A phenylalanine on a β-strand, close to a pair of glutamates, marks this site on a bacterial protein containing the N-terminal domain of the ATP synthase F1 delta/epsilon subunit. The binder is a nanobody, numbered sequentially rather than by an antibody scheme. Nothing here has been assayed: the structures and all effects on binding are a model's predictions.

Target: MKEFSLTVSSPDGNIFSGKAVFLSLRGADGDLAVLADHAPFVTSVQPCICCFELQDGTEKALRIGGGLLTVAKNNVTLLSSSCTEEKTE

Starting nanobody: QVQLVESGGGLVQAGGTLKLSCAASGSISSLLRMAWYRQAPGKQRELVASILRDGFTAYADSVKGRFTISKDNAENTLYLRMNSLKPEDTAVYYCKAHRQGPDSIASYWGQGTQVTVSS

The two are predicted to dock like this:
């Protein structure tokens, strides 16, 4: 599966930096998801649970505050006002 | 909330074709992602293909060009069409759905369907 680079940061520092195959969160216009080679876009994010998946099948979940998501081909950056780890259901 | 049931597996000769179905108990039109995974004996489960709500797809390199993921929102069914099958494709194939809510996230898995490719 093709990967994208994912950086998740908050004012307290870098929360995650690595490769991912899937990301979901709540954007300005509703829930959205990103796979590798997604078209470029930028959106504000709403407070939500953000989920991402690694190549080995590991799922990670973060409870995030509002922020900004930048998708530029295979470079994805999430800046959030707060980040805490959360369990996936 | 969402139940997933796979079907369409079986025994097939190398080079053959199969089409897997994954019937959902509810609407799939609002699900952010559906995917197919597979697990071969003695191996870790691996992601085979994903499809997003807007129709964007991605594939594992090992199946790209041979497998096609698709869905039918009216029938609430996810598909995996597998062409040019190889013995290395032998595995249990699982359907997965991903639902995002404002304060929750859930993944749903099917029970799997066996695909066996003989030489």
């Amino acid at each position: 599966m093709k990967e994208f680079s994912l950086t998740v940061s908050s004012p307290d520092g870098n929360i995650f930096s690595g490769k991912a195959v899937f990301l979901s969160l709540r954007g300005a216009d509703g829930d959205l998801a990103v796979l590798a080679d997604h078209a470029p876009f930028v959106t504000s994010v709403q407070p939500c649970i953000c989920c991402f998946e690694l190549q080995d099948g590991t799922e990670k979940a973060l409870r995030i505050g509002g922020g900004l998501l930048t998708v530029a081909k295979n470079n994805v950056t999430l800046l959030s006002s707060s980040c805490t780890e959360e369990k996936t259901e | 909330q969402v139940q997933l049931v796979e079907s369409g597996g079986g025994l097939v000769q190398a080079g053959g074709t199969l089409k897997l179905s994954c019937a959902a108990s509810g609407s799939i039109s609002s699900l952010l992602r559906m995917a197919w995974y597979r697990q071969a004996p003695g191996k870790q489960r691996e992601l085979v293909a994903s499809i997003l709500r807007d129709g964007f797809t991605a594939y594992a390199d090992s199946v790209k060009g041979r497998f096609t993921i698709s869905k039918d929102n009216a029938e609430n069914t996810l598909y995996l069409r597998m062409n040019s099958l190889k013995p290395e494709d032998t595995a249990v194939y699982y359907c997965k759905a991903h639902r995002q809510g404002p304060d929750s996230i859930a993944s749903y898995w099917g029970q799997g369907t066996q695909v066996t490719v003989s030489s």

Each candidate adds mutations to the incumbent, the best design so far. Mutated residues always belong to the binder, and the residues they touch belong to the target.

## Candidate 1: I105V, A106S

In CDR3, Ile105 rests on the target's Ile49 and Cys51, while Ala106 has no steady partner. With I105V and A106S, would you predict a stronger or weaker binder?

Stronger, and both mutations carry forward. Val105 keeps the same partners and Ser106 finds none, so the contacts do not explain the gain.

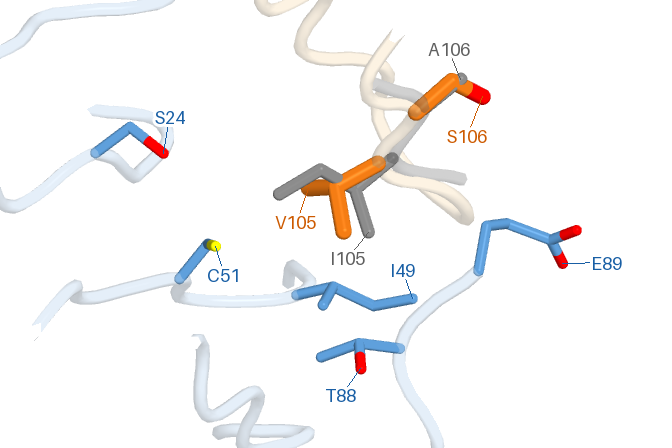
I105V and A106S near Ile49 and Cys51, with old side chains gray, new ones orange and target residues blue. Here and below, any dashes link polar atoms that lie close in one sampled model; the text counts only contacts that most of the models share.

## Candidate 2: P102L, S104A

Further back in CDR3, Pro102 leans on Arg26 and Ser104 grazes Ile49. In the model, do P102L and S104A tighten or loosen the complex?

Neither, and the incumbent stays. Leu102 and Ala104 repeat the old contacts, suggesting some tolerance in this part of the loop.

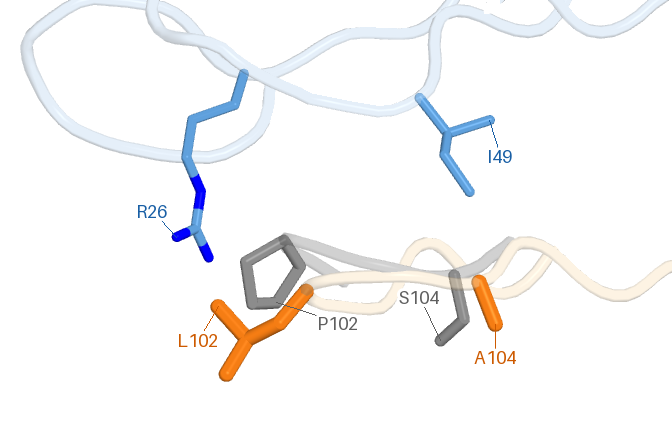
P102L and S104A beside the target's Arg26 and Ile49.

## Candidate 3: F56Y, H98V

Phe56 in CDR2 covers Leu35. His98 in CDR3 lies against Phe22 and Cys51 and hydrogen-bonds to Ser24. Say we introduce F56Y and H98V: gain, loss or no real change in predicted binding?

A loss. Tyr56 still covers Leu35, but Val98 gives up the histidine's partners and only brushes Glu59. Contacts with the target's Met1, Asp31 and Leu32 also disappear, so the cost may come from a wider disturbance of the fit.

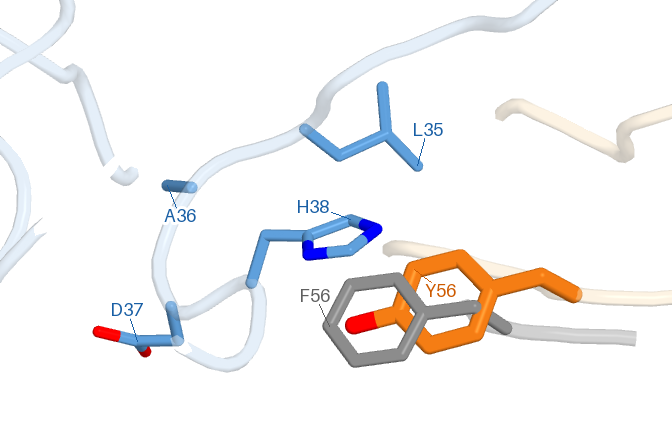
F56Y beside the target's Leu35 to His38.

## Candidate 4: A58L, S104G

Ala58 in CDR2 touches Met1, and Ser104 skims Ile49. Is any binding benefit predicted from A58L and S104G?

None; the pair is a liability. The nanobody adopts a different pose, with Leu58 on Phe22, Ala33 and Leu35, and Gly104 faintly touching Glu86 and Lys87. Leucine may be too bulky for the original fit, though glycine could also loosen CDR3.

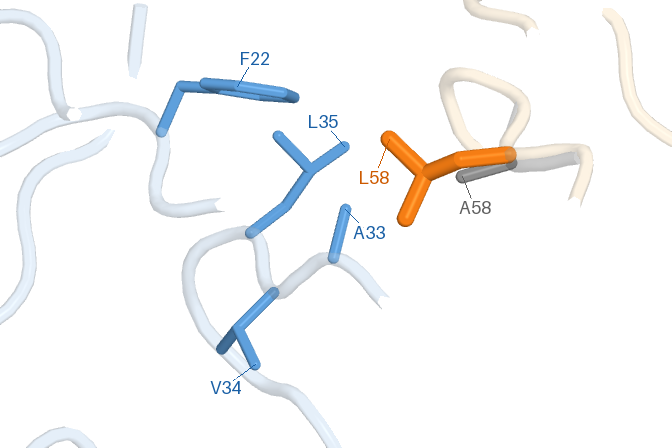
A58L near the target's Phe22, Ala33 and Leu35, with the old binder laid onto the new pose.

## Candidate 5: R33G, P102Q, S104W

Arg33 in CDR1 lies on Phe22 and forms a salt bridge with Glu53. Pro102 meets Arg26, and Ser104 is just within reach of Ile49. Is the R33G, P102Q, S104W variant expected to keep, gain or lose binding?

It is likely to lose binding. Gln102 adds hydrogen bonds to Arg26 and the backbones of Pro47 and Ile49, while Trp104 hardly engages. Gly33 forfeits the salt bridge and most of the contact with Phe22, and stripping away that side chain plausibly outweighs the new bonds.

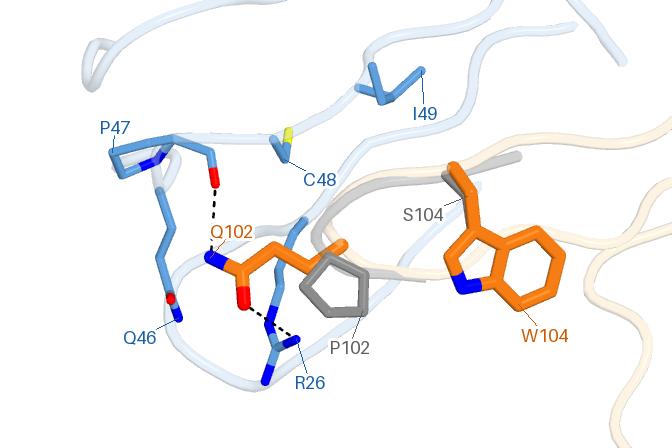
P102Q and S104W near the target's Arg26, Pro47 and Ile49.

## Candidate 6: Q100S, V105E

Gln100 in CDR3 fits against Ser24, Leu25 and Asp31, hydrogen-bonding to Ser24 and the Ile49 backbone. Val105 sits on Ile49 and Cys51. Weaker or stronger in the model: the binder with Q100S and V105E?

Weaker. Ser100 is left with a slight touch on Asp31, apparently too short to span the site. Glu105 keeps valine's partners but puts a charge against nonpolar side chains. Either could be responsible.

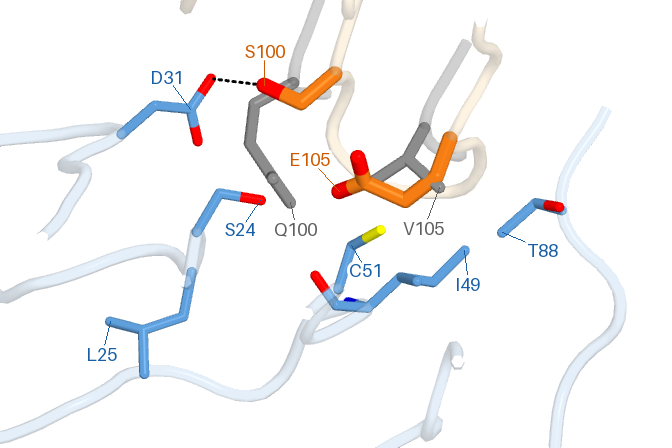
Q100S and V105E near the target's Ser24, Asp31, Ile49 and Cys51.

## Candidate 7: R33K, Y59H, P102K

Arg33 engages Phe22 and Glu53, Tyr59 in CDR2 brushes Met1 and Lys2, and Pro102 rests on Arg26. If R33K, Y59H and P102K were made, would you expect a stronger or weaker binder?

Comparable to before, so the incumbent holds. Lys33, also long and positive, preserves both the packing and the salt bridge. His59 remains peripheral, and Lys102 leaves Arg26 to graze Cys48 and Ile49 at no evident cost.

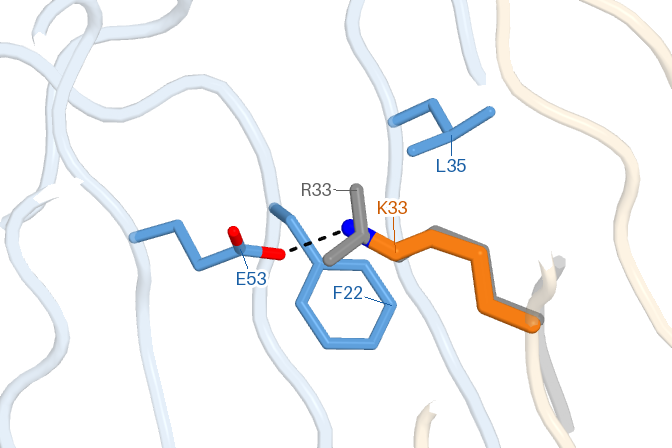
R33K beside the target's Phe22, Leu35 and Glu53.

## Candidate 8: F56Y, S107T

Phe56 lies on Leu35, and Ser107 in CDR3 hydrogen-bonds to Glu59. Do F56Y and S107T tighten or loosen the modelled complex?

Neither, and they are not kept. Tyr56 adds a hydrogen bond to the Ala36 backbone. Thr107 retains the bond to Glu59, packs against it and makes a backbone bond with Glu89. Extra contacts need not improve a design, and this result hints that Val98 was the problem in candidate 3.

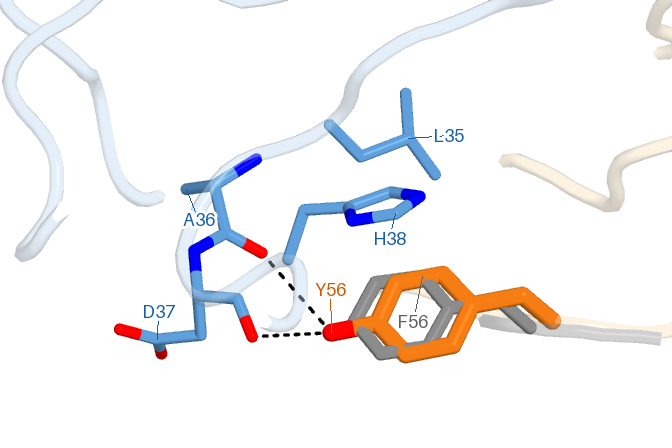
F56Y near the target's Leu35 and Ala36.

## Candidate 9: R33Y, Q100R, S107N

Arg33 contacts Phe22 and Glu53; Gln100 contacts Ser24, Leu25, Asp31 and Ile49; Ser107 bonds to Glu59. Suppose we build in R33Y, Q100R and S107N: a predicted gain, loss or no real change?

A gain, giving a new incumbent. Tyr33 spreads over Phe22 and Leu35 and hydrogen-bonds to Glu53. Arg100 keeps glutamine's partners, adding a salt bridge with Asp31 and a bond to the Ser24 backbone. Asn107 both bonds to and packs on Glu59. An aromatic ring on a greasy patch and a positive charge beside an acid both make sense, but their shares cannot be separated.

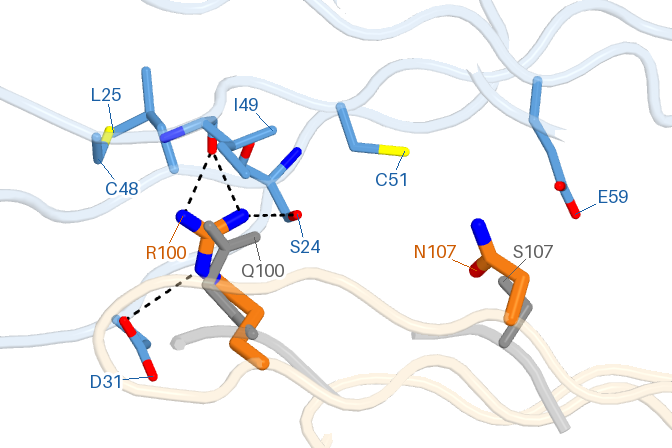
Q100R and S107N near the target's Ser24, Asp31, Ile49 and Glu59.

## Candidate 10: Y33M, H98N

Tyr33 touches Phe22, Leu35 and Glu53, while His98 lies on Phe22, Ser24 and Cys51 and bonds to Ser24. Does the model find any binding benefit in Y33M and H98N?

No, it predicts a large loss. Each new residue keeps only Phe22, and the binder's framework loses contacts with Asp56 and Gly57. Thinning two neighboring sets of contacts at once may unsettle the interface.

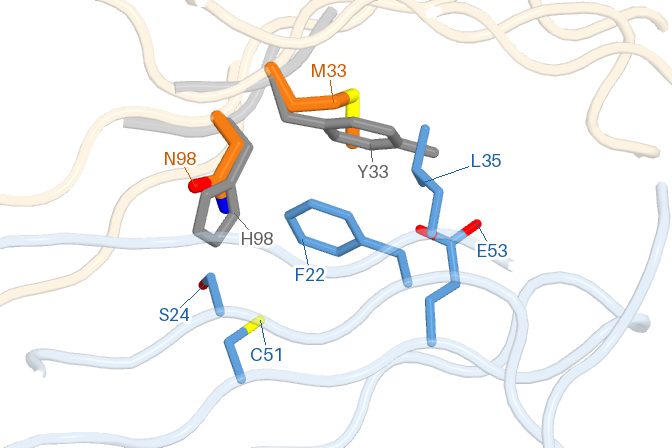
Y33M and H98N around the target's Phe22, Ser24 and Glu53.

## Candidate 11: R100Q, V105T

Arg100 pairs with Asp31 amid Ser24, Leu25 and Ile49, and Val105 covers Ile49 and Cys51. Should we expect R100Q and V105T to keep, gain or lose binding?

A loss is expected. Gln100 lacks the salt bridge and the packing on Leu25, and the more polar Thr105 lets go of Cys51. This fits a preference for arginine at 100 and a nonpolar residue at 105, without isolating either.

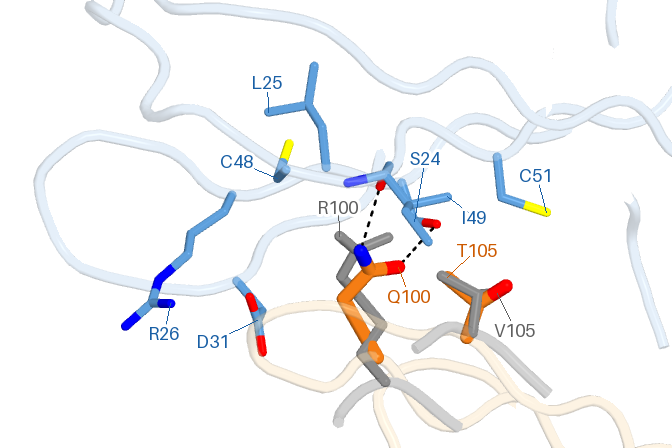
R100Q and V105T near the target's Leu25, Asp31, Ile49 and Cys51.

## Candidate 12: L32I, F56M

The binder's Leu32, in CDR1, meets the target's Leu32 and Ala33, and Phe56 rests on Leu35. Is the binder with L32I and F56M predicted to be weaker or stronger?

Stronger, and it becomes the incumbent. Ile32 keeps the same partners, while Met56 reaches His38 as well as Leu35. A flexible, nonpolar chain may follow this target loop better than a rigid ring does.

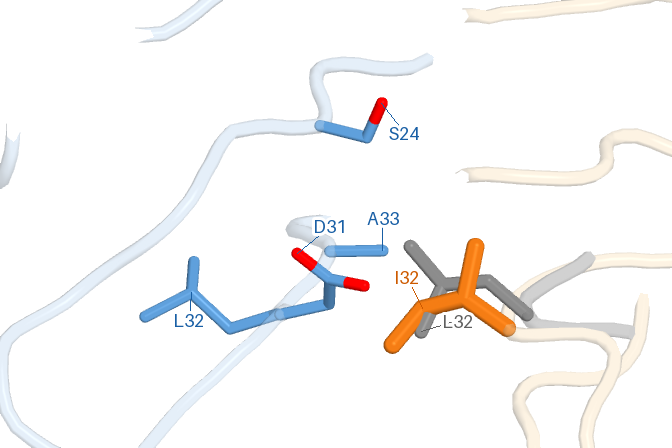
L32I beside the target's Asp31, Leu32 and Ala33.

## Candidate 13: Y33M, H98G

Tyr33 now rests on Phe22 and Leu35 with no bond to Glu53. His98 touches Phe22 and Cys51 and bonds to Ser24. With Y33M and H98G, would you call the modelled binder stronger or weaker?

About the same, so the incumbent remains. Met33 keeps Phe22, Gly98 has no steady partner, and the binder's Leu52 gains contact with Phe22, perhaps compensating. Neither ring is therefore indispensable. The contrast with candidate 10 could reflect asparagine versus glycine or the changed incumbent; the contacts do not settle it.

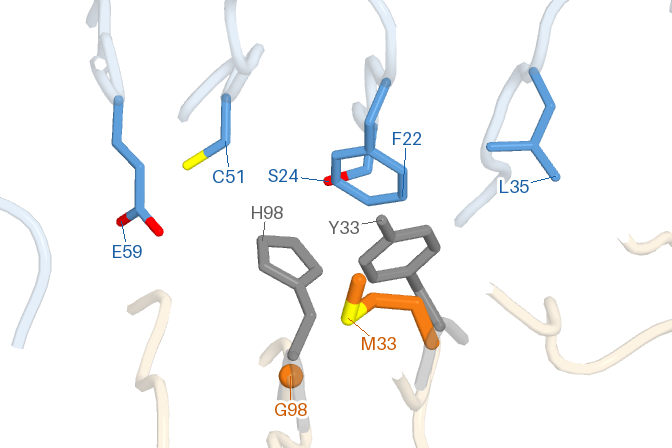
Y33M and H98G around the target's Phe22, Ser24 and Leu35.

## Candidate 14: I32L, A58S

Ile32 sits against the target's Leu32 and Ala33, and Ala58 scarcely reaches Met1 and Leu35. In the model, do I32L and A58S tighten or loosen the complex?

They tighten it, and both are kept. The restored leucine touches only Ala33, Ser58 settles against Met1 and Leu35, and the binder's Tyr33 regains its bond to Glu53. Serine may add just enough volume without changing the pose. The reversal also suggests that Met56 mattered more than Ile32 in candidate 12.

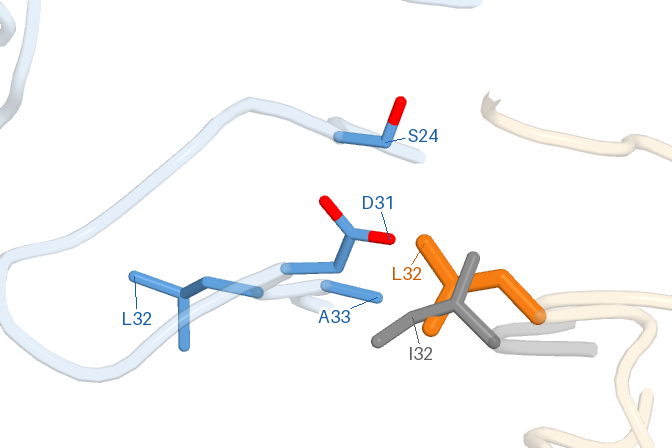
I32L beside the target's Leu32 and Ala33.

## Candidate 15: Y59F, V105E, N107F

Tyr59 skims Met1 and Lys2, Val105 contacts Ile49, and Asn107 lies against the target's Glu59. Say we make Y59F, V105E and N107F: gain, loss or no real change in computed binding?

A large loss. Phe59 stays marginal, Glu105 lies on Ile49 and Cys51, and Phe107 reaches Phe22, Cys51, Glu59 and Thr88. Contacts multiply, but the chemistry looks mismatched: a charge on a nonpolar patch, as in candidate 6, and a greasy ring against an acid.

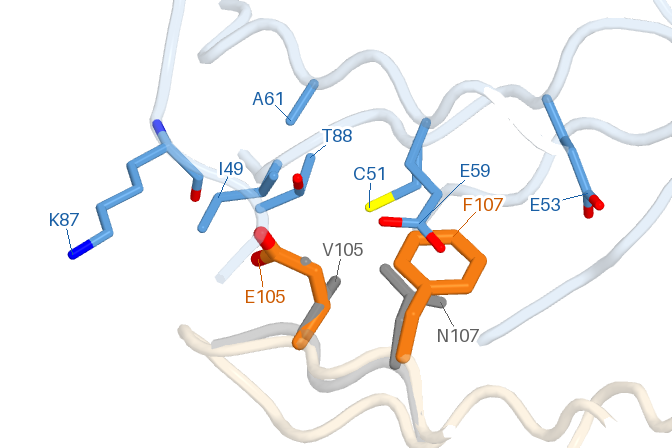
V105E and N107F near the target's Ile49, Cys51, Glu59 and Thr88.

## Candidate 16: S50L, S58F, K96N

In CDR2, Ser50 grazes Met1 and Leu35, and Ser58 rests on both. Lys96 in CDR3 forms salt bridges with Glu53 and Glu59. Is any binding benefit expected from S50L, S58F and K96N?

None; the prediction is far worse. The model cannot place this binder reliably, so its contacts are unknown. Crowding near Met1 and Leu35 and removal of the lysine's charge are both plausible causes.

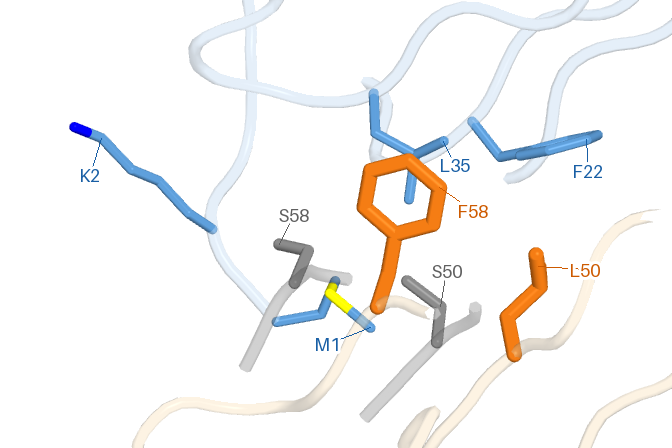
S50L and S58F near the target's Met1, Phe22 and Leu35.

## What this target favors

Candidate 14 is the best design, predicted to bind far better than the start and modelled with a confident interface. It carries R33Y, F56M, A58S, Q100R, I105V, A106S and S107N.

Final nanobody: QVQLVESGGGLVQAGGTLKLSCAASGSISSLLYMAWYRQAPGKQRELVASILRDGMTSYADSVKGRFTISKDNAENTLYLRMNSLKPEDTAVYYCKAHRRGPDSVSNYWGQGTQVTVSS

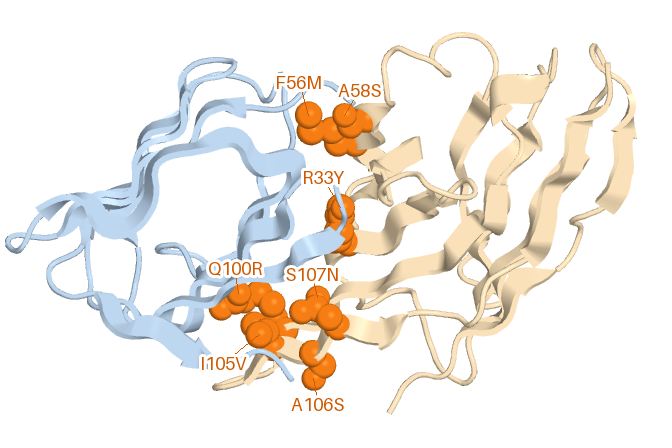
The final complex, with the target pale blue, the binder pale orange and side chains that differ from the start as orange spheres.

The predictions favor covering the target's Phe22, Ala33 and Leu35 with sizeable side chains: Tyr33, Leu52 and Met56 in this binder. His98 adds packing and a bond to Ser24, though it can be spared in at least one setting.

Around that patch, they favor positive or hydrogen-bonding partners for the target's acids. The binder's Arg100 pairs with Asp31, Lys96 with Glu53 and Glu59, and framework Tyr37 bonds to Glu53. Position 107 appears to suit a small polar residue, 105 a compact nonpolar one facing Ile49, and 58 a small one facing Met1. Position 102 seems tolerant.

Because every candidate combines mutations, these preferences remain inferences. The predictions argue against bulk at 58, glutamate at 105, a greasy ring at 107, cutting 33 or 100 down to a tiny residue, and removing the charge at 96.